User: The target is an HTH MarR-type domain-containing protein from Mycobacteriales: MELTDNILWLLKQAFYYSLTTINEAMREHGVSTAQIGVLRQLANEPGLSGAELARRLLISPQGVQLALTALERRGLVERKQDPQHARILQAYLTGEGRKVAETVVNDAIAAHQEVFGVLTEQEQQTLRELLGRVVEKGTGHELFTDHVDG

The starting binder is a 67-residue minibinder: SEEEKEKVIEEFEKHHEEQYEEMEKMYDQKEKDAGDDDDKPVIAAERDAQRQFDRAFKKAMLPLLRQ

Predicted starting complex, target first:
């Protein structure tokens, strides 16, 4: 019995290689993981408050405020007071913020290909299907029974 | 077969420790890149989550290797 006979060990090795490769690729953009999450959430849903972002990203309110402050300083996000609720600031992507969000997605795809490009496209598709069956068993019974036409 | 299990467990623990140290170096670099500023609490939270995952992974793997 070798470690390479163990699928769980292999999954962790592939995950860590992927994680470090993607992290290095994201350093070129000068954005942290929290900042990336904020950009993507605001691209999907403009006008979220800091509290709403913290809930969506599962990070602390302080972490969100730090990310928003940094993004605002870079001209990627702007915050506007809600005219109906003066204590609430709503966050929006700028035009440049939207460009950075798109570039981050594209570079994540490129980093994925750096990691998995040793596999053919067919091998990658097979791997997705095999892993998808395992994930579906683990999550589909509890989390998404309503998700499948509920 | 018990000797083989012990060798695989020892190999696993060695790789696990090396990988843990590599991840710590990655987070050390992320802290340096952030400098004095706003991202350090976020980076610290990411580091803590990664440490917890690494501990949980070892805890899950050892029983499997002992079978």
């Amino acid at each position: 019995m070798e470690l390479t006979d163990n699928i769980l060990w292999l999954l962790k090795q592939a995950f860590y290689y992927s994680l470090t490769t993607i992290n290095e690729a994201m350093r070129e953009h000068g954005v942290s993981t929290a900042q990336i999450g904020v950009l993507r959430q605001l691209a999907n849903e403009p006008g979220l408050s800091g509290a709403e972002l913290a809930r969506r990203l599962l990070i602390s309110p302080q972490g969100v405020q730090l990310a928003l402050t940094a993004l605002e300083r870079r001209g990627l996000v702007e915050r506007k007071q809600d005219p109906q609720h003066a204590r609430i600031l709503q966050a929006y992507l700028t035009g440049e913020g939207r460009k950075v969000a798109e570039t981050v997605v594209n570079d994540a795809i490129a980093a994925h290909q750096e990691v998995f490009g040793v596999l053919t496209e067919q091998e990658q598709q097979t791997l997705r299907e095999l892993l998808g069956r395992v994930v579906e068993k683990g999550t589909g019974h509890e989390l998404f029974t309503d998700h499948v036409d509920g | 077969s018990e000797e083989e299990k012990e060798k695989v467990i020892e190999e696993f623990e060695k790789h696990h420790e090396e990988q843990y140290e590599e991840m710590e170096k990655m987070y050390d670099q992320k802290e340096k890149d952030a400098g004095d500023d706003d991202d350090k609490p976020v980076i610290a939270a990411e580091r803590d989550a990664q440490r917890q995952f690494d501990r949980a992974f070892k805890k899950a793997m050892l029983p499997l290797l002992r079978q």

Where do they meet?

Advisor: The binder's two helices lie along a mostly helical site. Binder Phe12, Phe57 and Met61 gather around target Trp9, with Leu3 and Leu8 nearby. The middle of the site includes target Lys12, Gln13 and Tyr16, and the far end is largely polar, with Asn23, Arg27, Gln35 and Arg73. Every structure and outcome here is computed, not measured. Each trial is compared with the reference, the best design so far.

User: Do H15N and D38A hurt binding?

Advisor: No, they are predicted to help, and this becomes the reference. Binder His15 only rests against target Trp9, whereas Asn15 also hydrogen bonds to it and to Gln13. Binder Ala38 trades a salt bridge with target Arg73 for nonpolar contact with Leu66. The new hydrogen bonds may matter, but neither swap is tested alone.

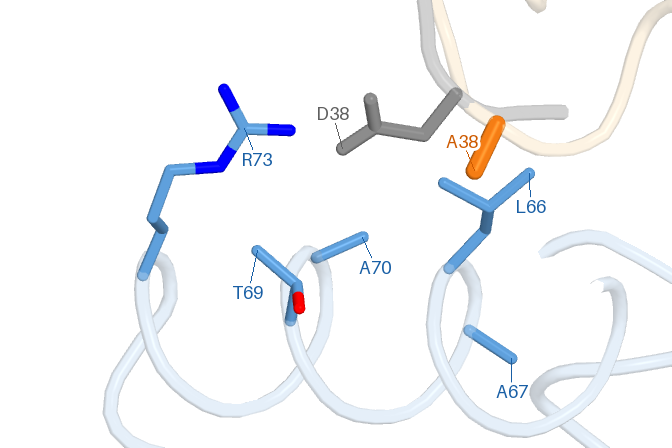
D38A near target Leu66, Ala70 and Arg73, with the old side chain gray, the new one orange and target residues blue. Each close-up shows one of several predicted models, with close polar atoms joined by dashes; the text counts only contacts that most of the models share.

User: How does a variant with K30E and L64V stack up against the reference?

Advisor: Behind it, in the prediction. Binder Lys30 only grazes target Asn23 and Thr33, while Glu30 hydrogen bonds to Asn23. Binder Val64 remains at the fringe and loses leucine's faint touch on target Leu8. These contacts don't readily explain the decline.

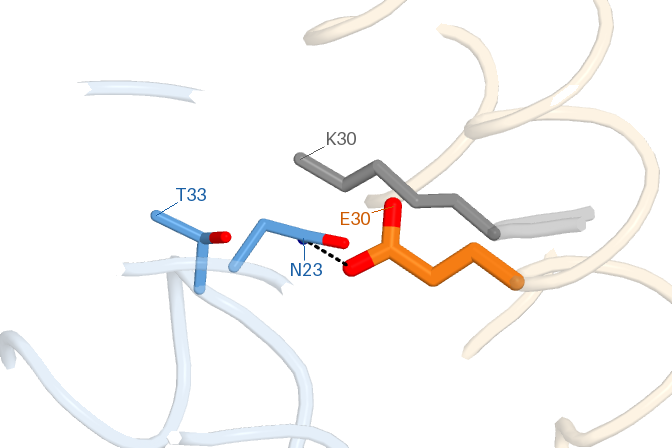
K30E beside target Asn23 and Thr33.

User: If the reference acquires M23L and K30H, which way does binding move?

Advisor: Probably nowhere; the prediction stays flat, so the reference stands. Binder Leu23 covers target Tyr16 and Leu19 as methionine does, suggesting that another aliphatic chain can serve here. Binder His30 settles against target Asn23, while binder Gln29 loses contact with target Arg27.

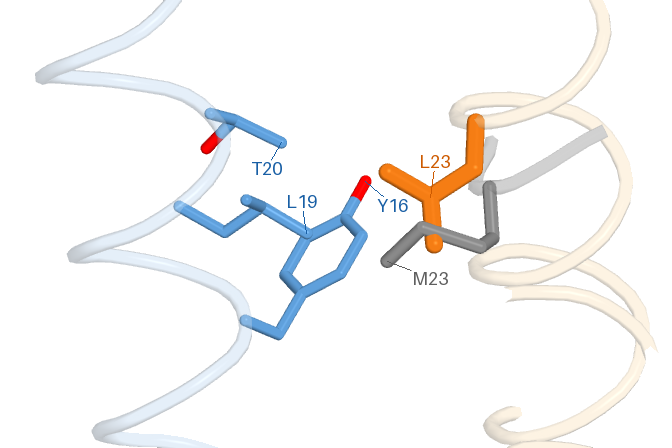
M23L beside target Tyr16, Leu19 and Thr20.

User: Rate K30Q with D39Q: helps, hurts or neutral?

Advisor: Helps, by a large predicted margin, and both swaps carry forward. Binder Gln30 hydrogen bonds to target Asn23. Binder Gln39 keeps aspartate's hydrogen bond to target Gln35 but leaves Ser32, which now bonds to binder Glu46. Binder Ala38 also gains contact with target Ala70. Neutral amides may suit these polar partners, though Glu30 also bonds to Asn23, so that bond alone is an unlikely explanation.

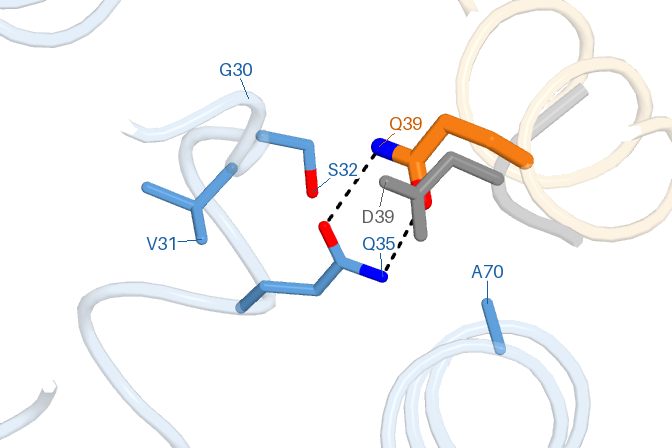
D39Q near target Ser32 and Gln35, with the old binder laid onto the new pose.

User: With Q29A, E46F and L64N, does the binder hold on as well as before?

Advisor: No, it is predicted to hold far less well, and no reliable bound arrangement emerges. In the reference, binder Gln29 lies against target Arg27, and binder Leu64 brushes target Leu8. Binder Glu46 hydrogen bonds to target Ser32 and the backbone of Thr33 and Ala34. Phenylalanine's ring cannot make those bonds, so E46F is a plausible suspect among the three.

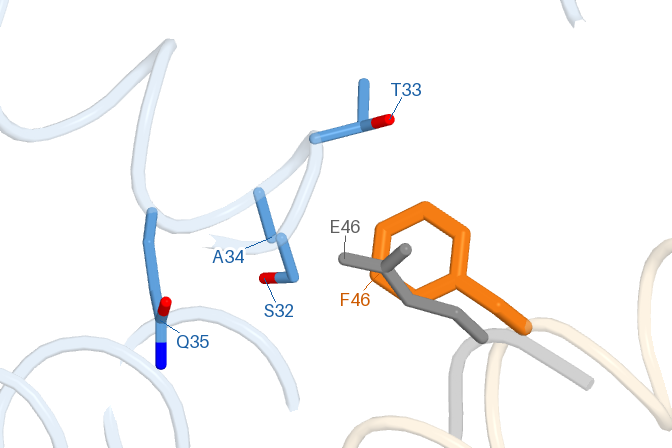
E46F with target Ser32, Thr33, Ala34 and Gln35.

User: Is a variant with Q39E, F53L and L64F a stronger or weaker binder?

Advisor: Much weaker, as modelled. Binder Glu39 abandons target Gln35 for a salt bridge with Arg74. Binder residue 53 shifts from target Lys12 to Phe15, and binder Phe64 meets target Asn6. Elsewhere, binder Asn15 loses its hold on target Trp9. A new salt bridge evidently doesn't guarantee a better interface overall.

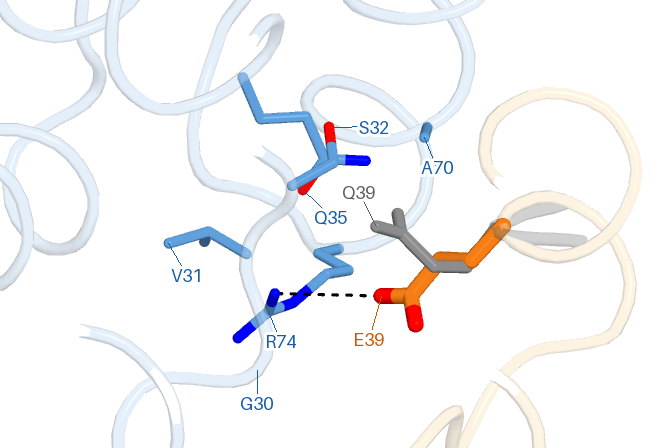
Q39E near target Ser32, Gln35 and Arg74.

User: Do F12H and N15R hurt binding?

Advisor: Yes, the predicted loss is large. Binder Phe12 spans target Leu3 and Trp9, but the smaller, more polar His12 touches only Trp9. Binder Arg15 keeps the hydrogen bond to target Gln13 and loses the one to Trp9. Binder Glu11 also leaves target Leu3, so poorer coverage of this hydrophobic patch may contribute.

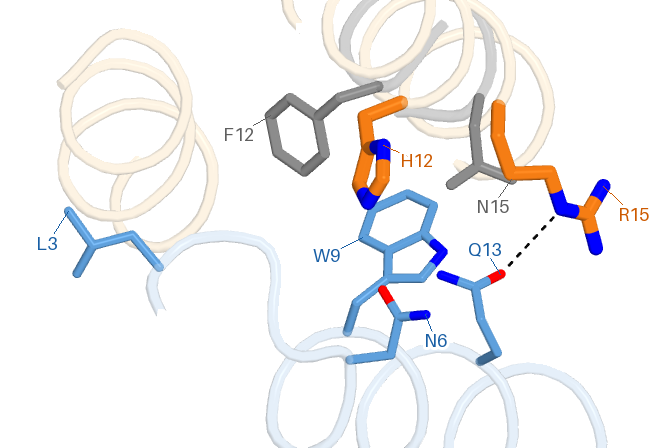
N15R and F12H near target Leu3, Trp9 and Gln13.

User: How do E22L and D54E compare with the reference?

Advisor: Far behind it, by the prediction. Binder residue 22 goes from skimming target Thr20 to resting on Tyr16. Binder Asp54 hydrogen bonds to that tyrosine, while the longer Glu54 pairs with target Lys12 instead. The charge is unchanged, so reach may be the issue, although Leu22 could also disturb the tyrosine's surroundings.

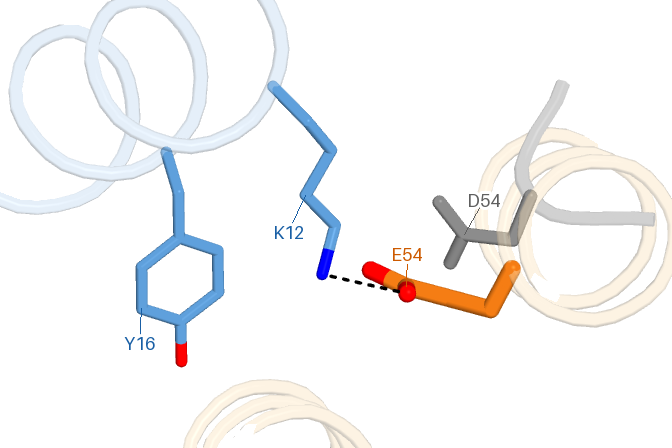
D54E with target Lys12 and Tyr16.

User: Suppose the reference takes on Q30I and M61H. Which way does binding go?

Advisor: Most likely sharply downward. Binder Ile30 touches target Asn23 but cannot offer glutamine's side-chain hydrogen bond. Binder Met61 fits against target Asn6, Leu8 and Trp9, whereas His61 misses Leu8. One swap removes polarity beside a polar partner and the other adds it beside a greasy one, so either could be costly.

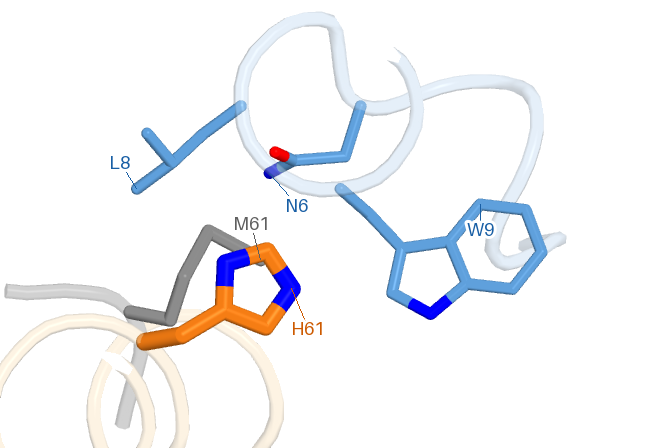
M61H with target Asn6, Leu8 and Trp9.

User: How do you rate M26F, F53I and K59T?

Advisor: They hurt predicted binding. Binder Phe26 meets target Asn23 just as methionine does, and residue 59 has no lasting target contact either way. Binder Ile53 only skims target Lys12, which phenylalanine lies against. Binder Asn15 also loses its contacts with target Trp9 and Gln13, so the cause may lie away from the swapped positions.

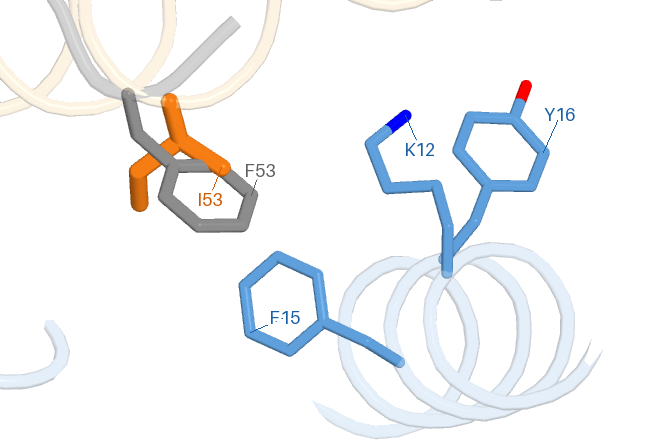
F53I near target Lys12, Phe15 and Tyr16.

User: Does the binder grip as well with E46A and F57D?

Advisor: No, its predicted grip is far weaker. Binder Ala46 loses all of glutamate's contacts with target Ser32, Thr33 and Ala34. Binder Asp57 forms a salt bridge with target Lys12 but gives up phenylalanine's contact with Leu8. Both variants that replace Glu46 fare badly, hinting that its hydrogen bonds matter, though other swaps accompany it each time.

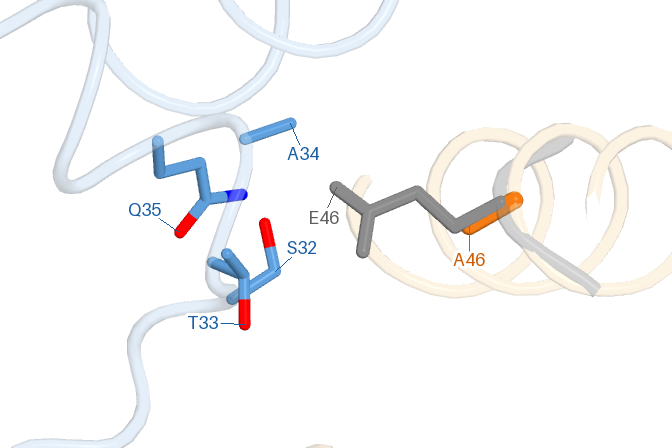
E46A with target Ser32, Thr33, Ala34 and Gln35.

User: Do Q29R, F57H and L64W make a stronger or weaker binder?

Advisor: Stronger, in the prediction, and this is the new reference. Binder His57 keeps phenylalanine's contacts with target Leu8 and Lys12, adds Trp9, and hydrogen bonds to the Leu8 backbone. Binder Trp64 spreads over target Met1, Leu3 and Asn6, where leucine contributes little. Binder Arg29 still lies against target Arg27, now bringing like charges together. The two rings plausibly outweigh that repulsion, but their shares are unknown.

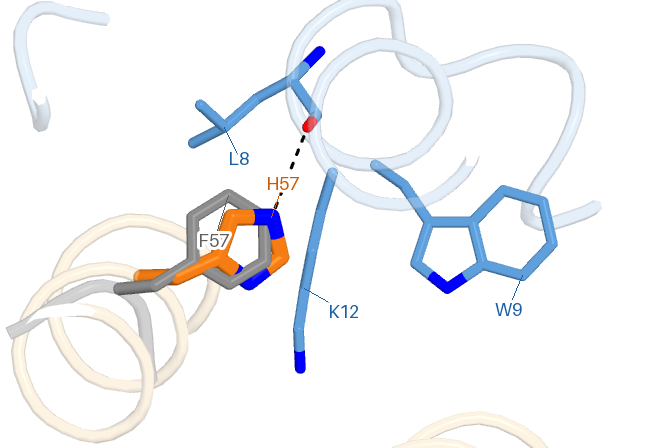
F57H with target Leu8, Trp9 and Lys12.

User: Do M26F, F53L and M61F harm binding?

Advisor: Yes, badly in the prediction, which finds no dependable placement for the binder. In the reference, binder Met26 touches target Asn23, binder Phe53 covers target Lys12, Phe15 and Tyr16, and binder Met61 nestles against target Asn6, Leu8 and Trp9. Rigid rings may fit poorly where flexible methionines sit, but there are no new contacts to check that against.

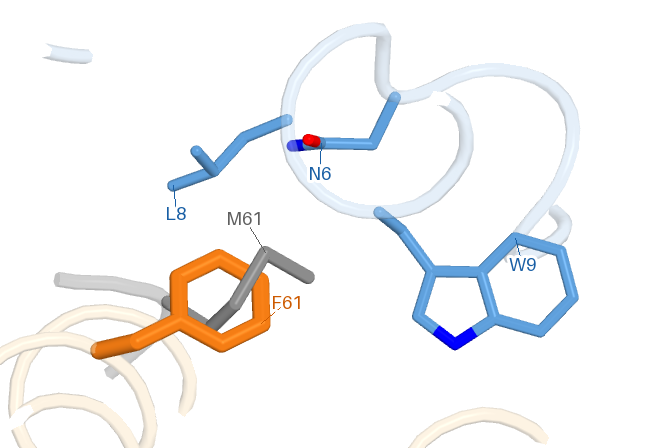
M61F near target Asn6, Leu8 and Trp9, with the variant laid onto the earlier design's pose.

User: Where does a variant with E11D and Q39N stand?

Advisor: Far behind the reference, as computed. Each swap shortens a side chain by one carbon. Binder Asp11 hardly reaches target Leu3, which glutamate rests on. Binder Asn39 keeps the hydrogen bond to target Gln35 and adds one to the Gly30 backbone, but binder Asp36 loses its salt bridge with target Arg73. Length may matter even when the functional group is preserved.

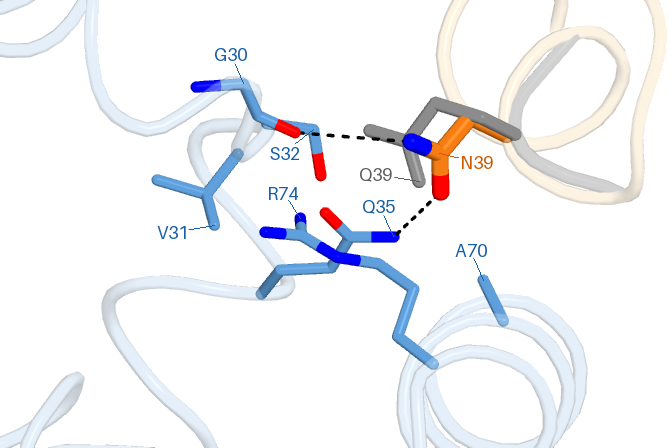
Q39N near target Gly30, Ser32 and Gln35.

User: What if the reference acquires M23I, D33G and F53V?

Advisor: Predicted binding stays about level, and the reference is kept. Binder Ile23 preserves contact with target Tyr16 and Leu19. Binder Gly33 drops the salt bridge to target Arg27, Val53 falls out of steady contact, and Asn15 leaves target Trp9. Binder Gln50 newly meets target Phe15 and Leu19, perhaps compensating. This cautions against blaming residue 53 alone for the earlier declines.

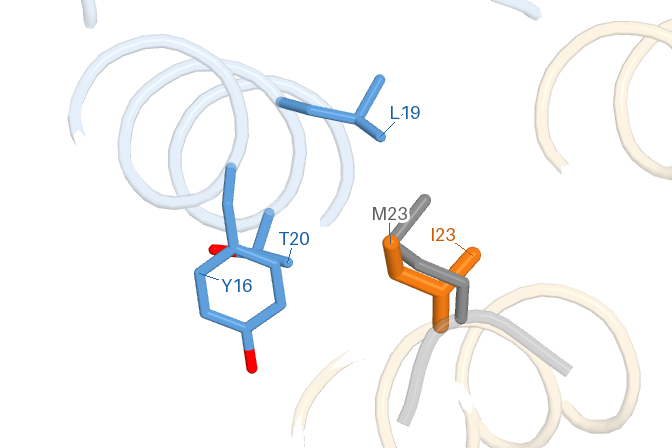
M23I beside target Tyr16, Leu19 and Thr20.

User: Are D36N and A56M helpful, harmful or neutral?

Advisor: Harmful, according to the prediction. Binder Asp36, in the loop between the helices, forms a salt bridge with target Arg73, while neutral Asn36 makes no lasting contact. Residue 56 stays clear of the target as either alanine or methionine. The lost charge pair is the likelier cause, though an indirect effect of Met56 remains possible.

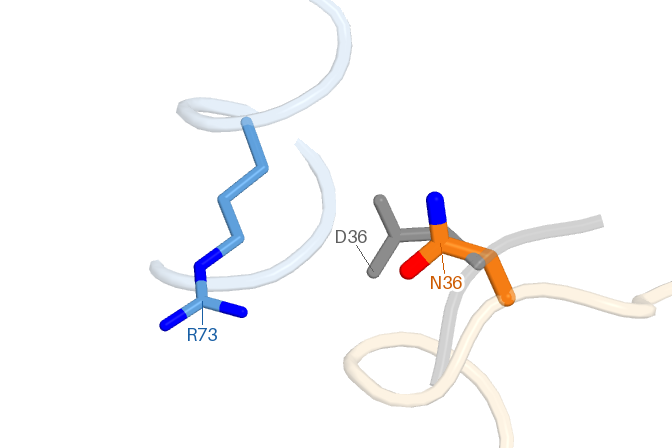
D36N with target Arg73.

User: Which design is best overall, and what does this target want?

Advisor: The best carries H15N, Q29R, K30Q, D38A, D39Q, F57H and L64W. It is predicted to bind far better than the start, with a confidently modelled interface: SEEEKEKVIEEFEKNHEEQYEEMEKMYDRQEKDAGDDAQKPVIAAERDAQRQFDRAHKKAMLPWLRQ

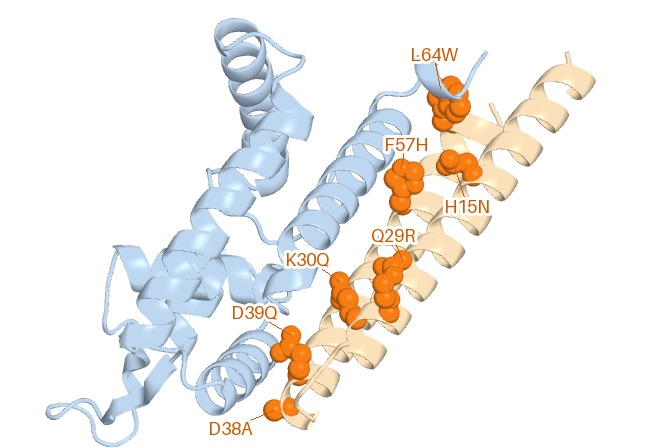
The final complex, with the target pale blue, the binder pale orange and side chains that differ from the start as orange spheres.

The predictions favor broad coverage of the target patch around Leu3, Leu8 and Trp9, using binder Phe12, flexible Met61 and large Trp64, with Glu11 long enough to reach it. Binder Asn15 and His57 suit this patch by combining close contact with hydrogen bonds.

Around target Tyr16, they favor an aliphatic chain at binder position 23 and hydrogen bonding from Gln19, Gln50 and short Asp54. At the polar end, they favor binder glutamines at 30 and 39 for target Asn23 and Gln35, a small Ala38, Glu46 for the target stretch from Ser32 to Ala34, and Asp36 opposite target Arg73. Binder Asp33 and Phe53 look more negotiable.

They disfavor nonpolar replacements for binder Glu46, rings at 26 or 61, and trading existing hydrogen bonds or hydrophobic contacts for new salt bridges. Since every trial combines swaps, these position-by-position preferences remain inferences.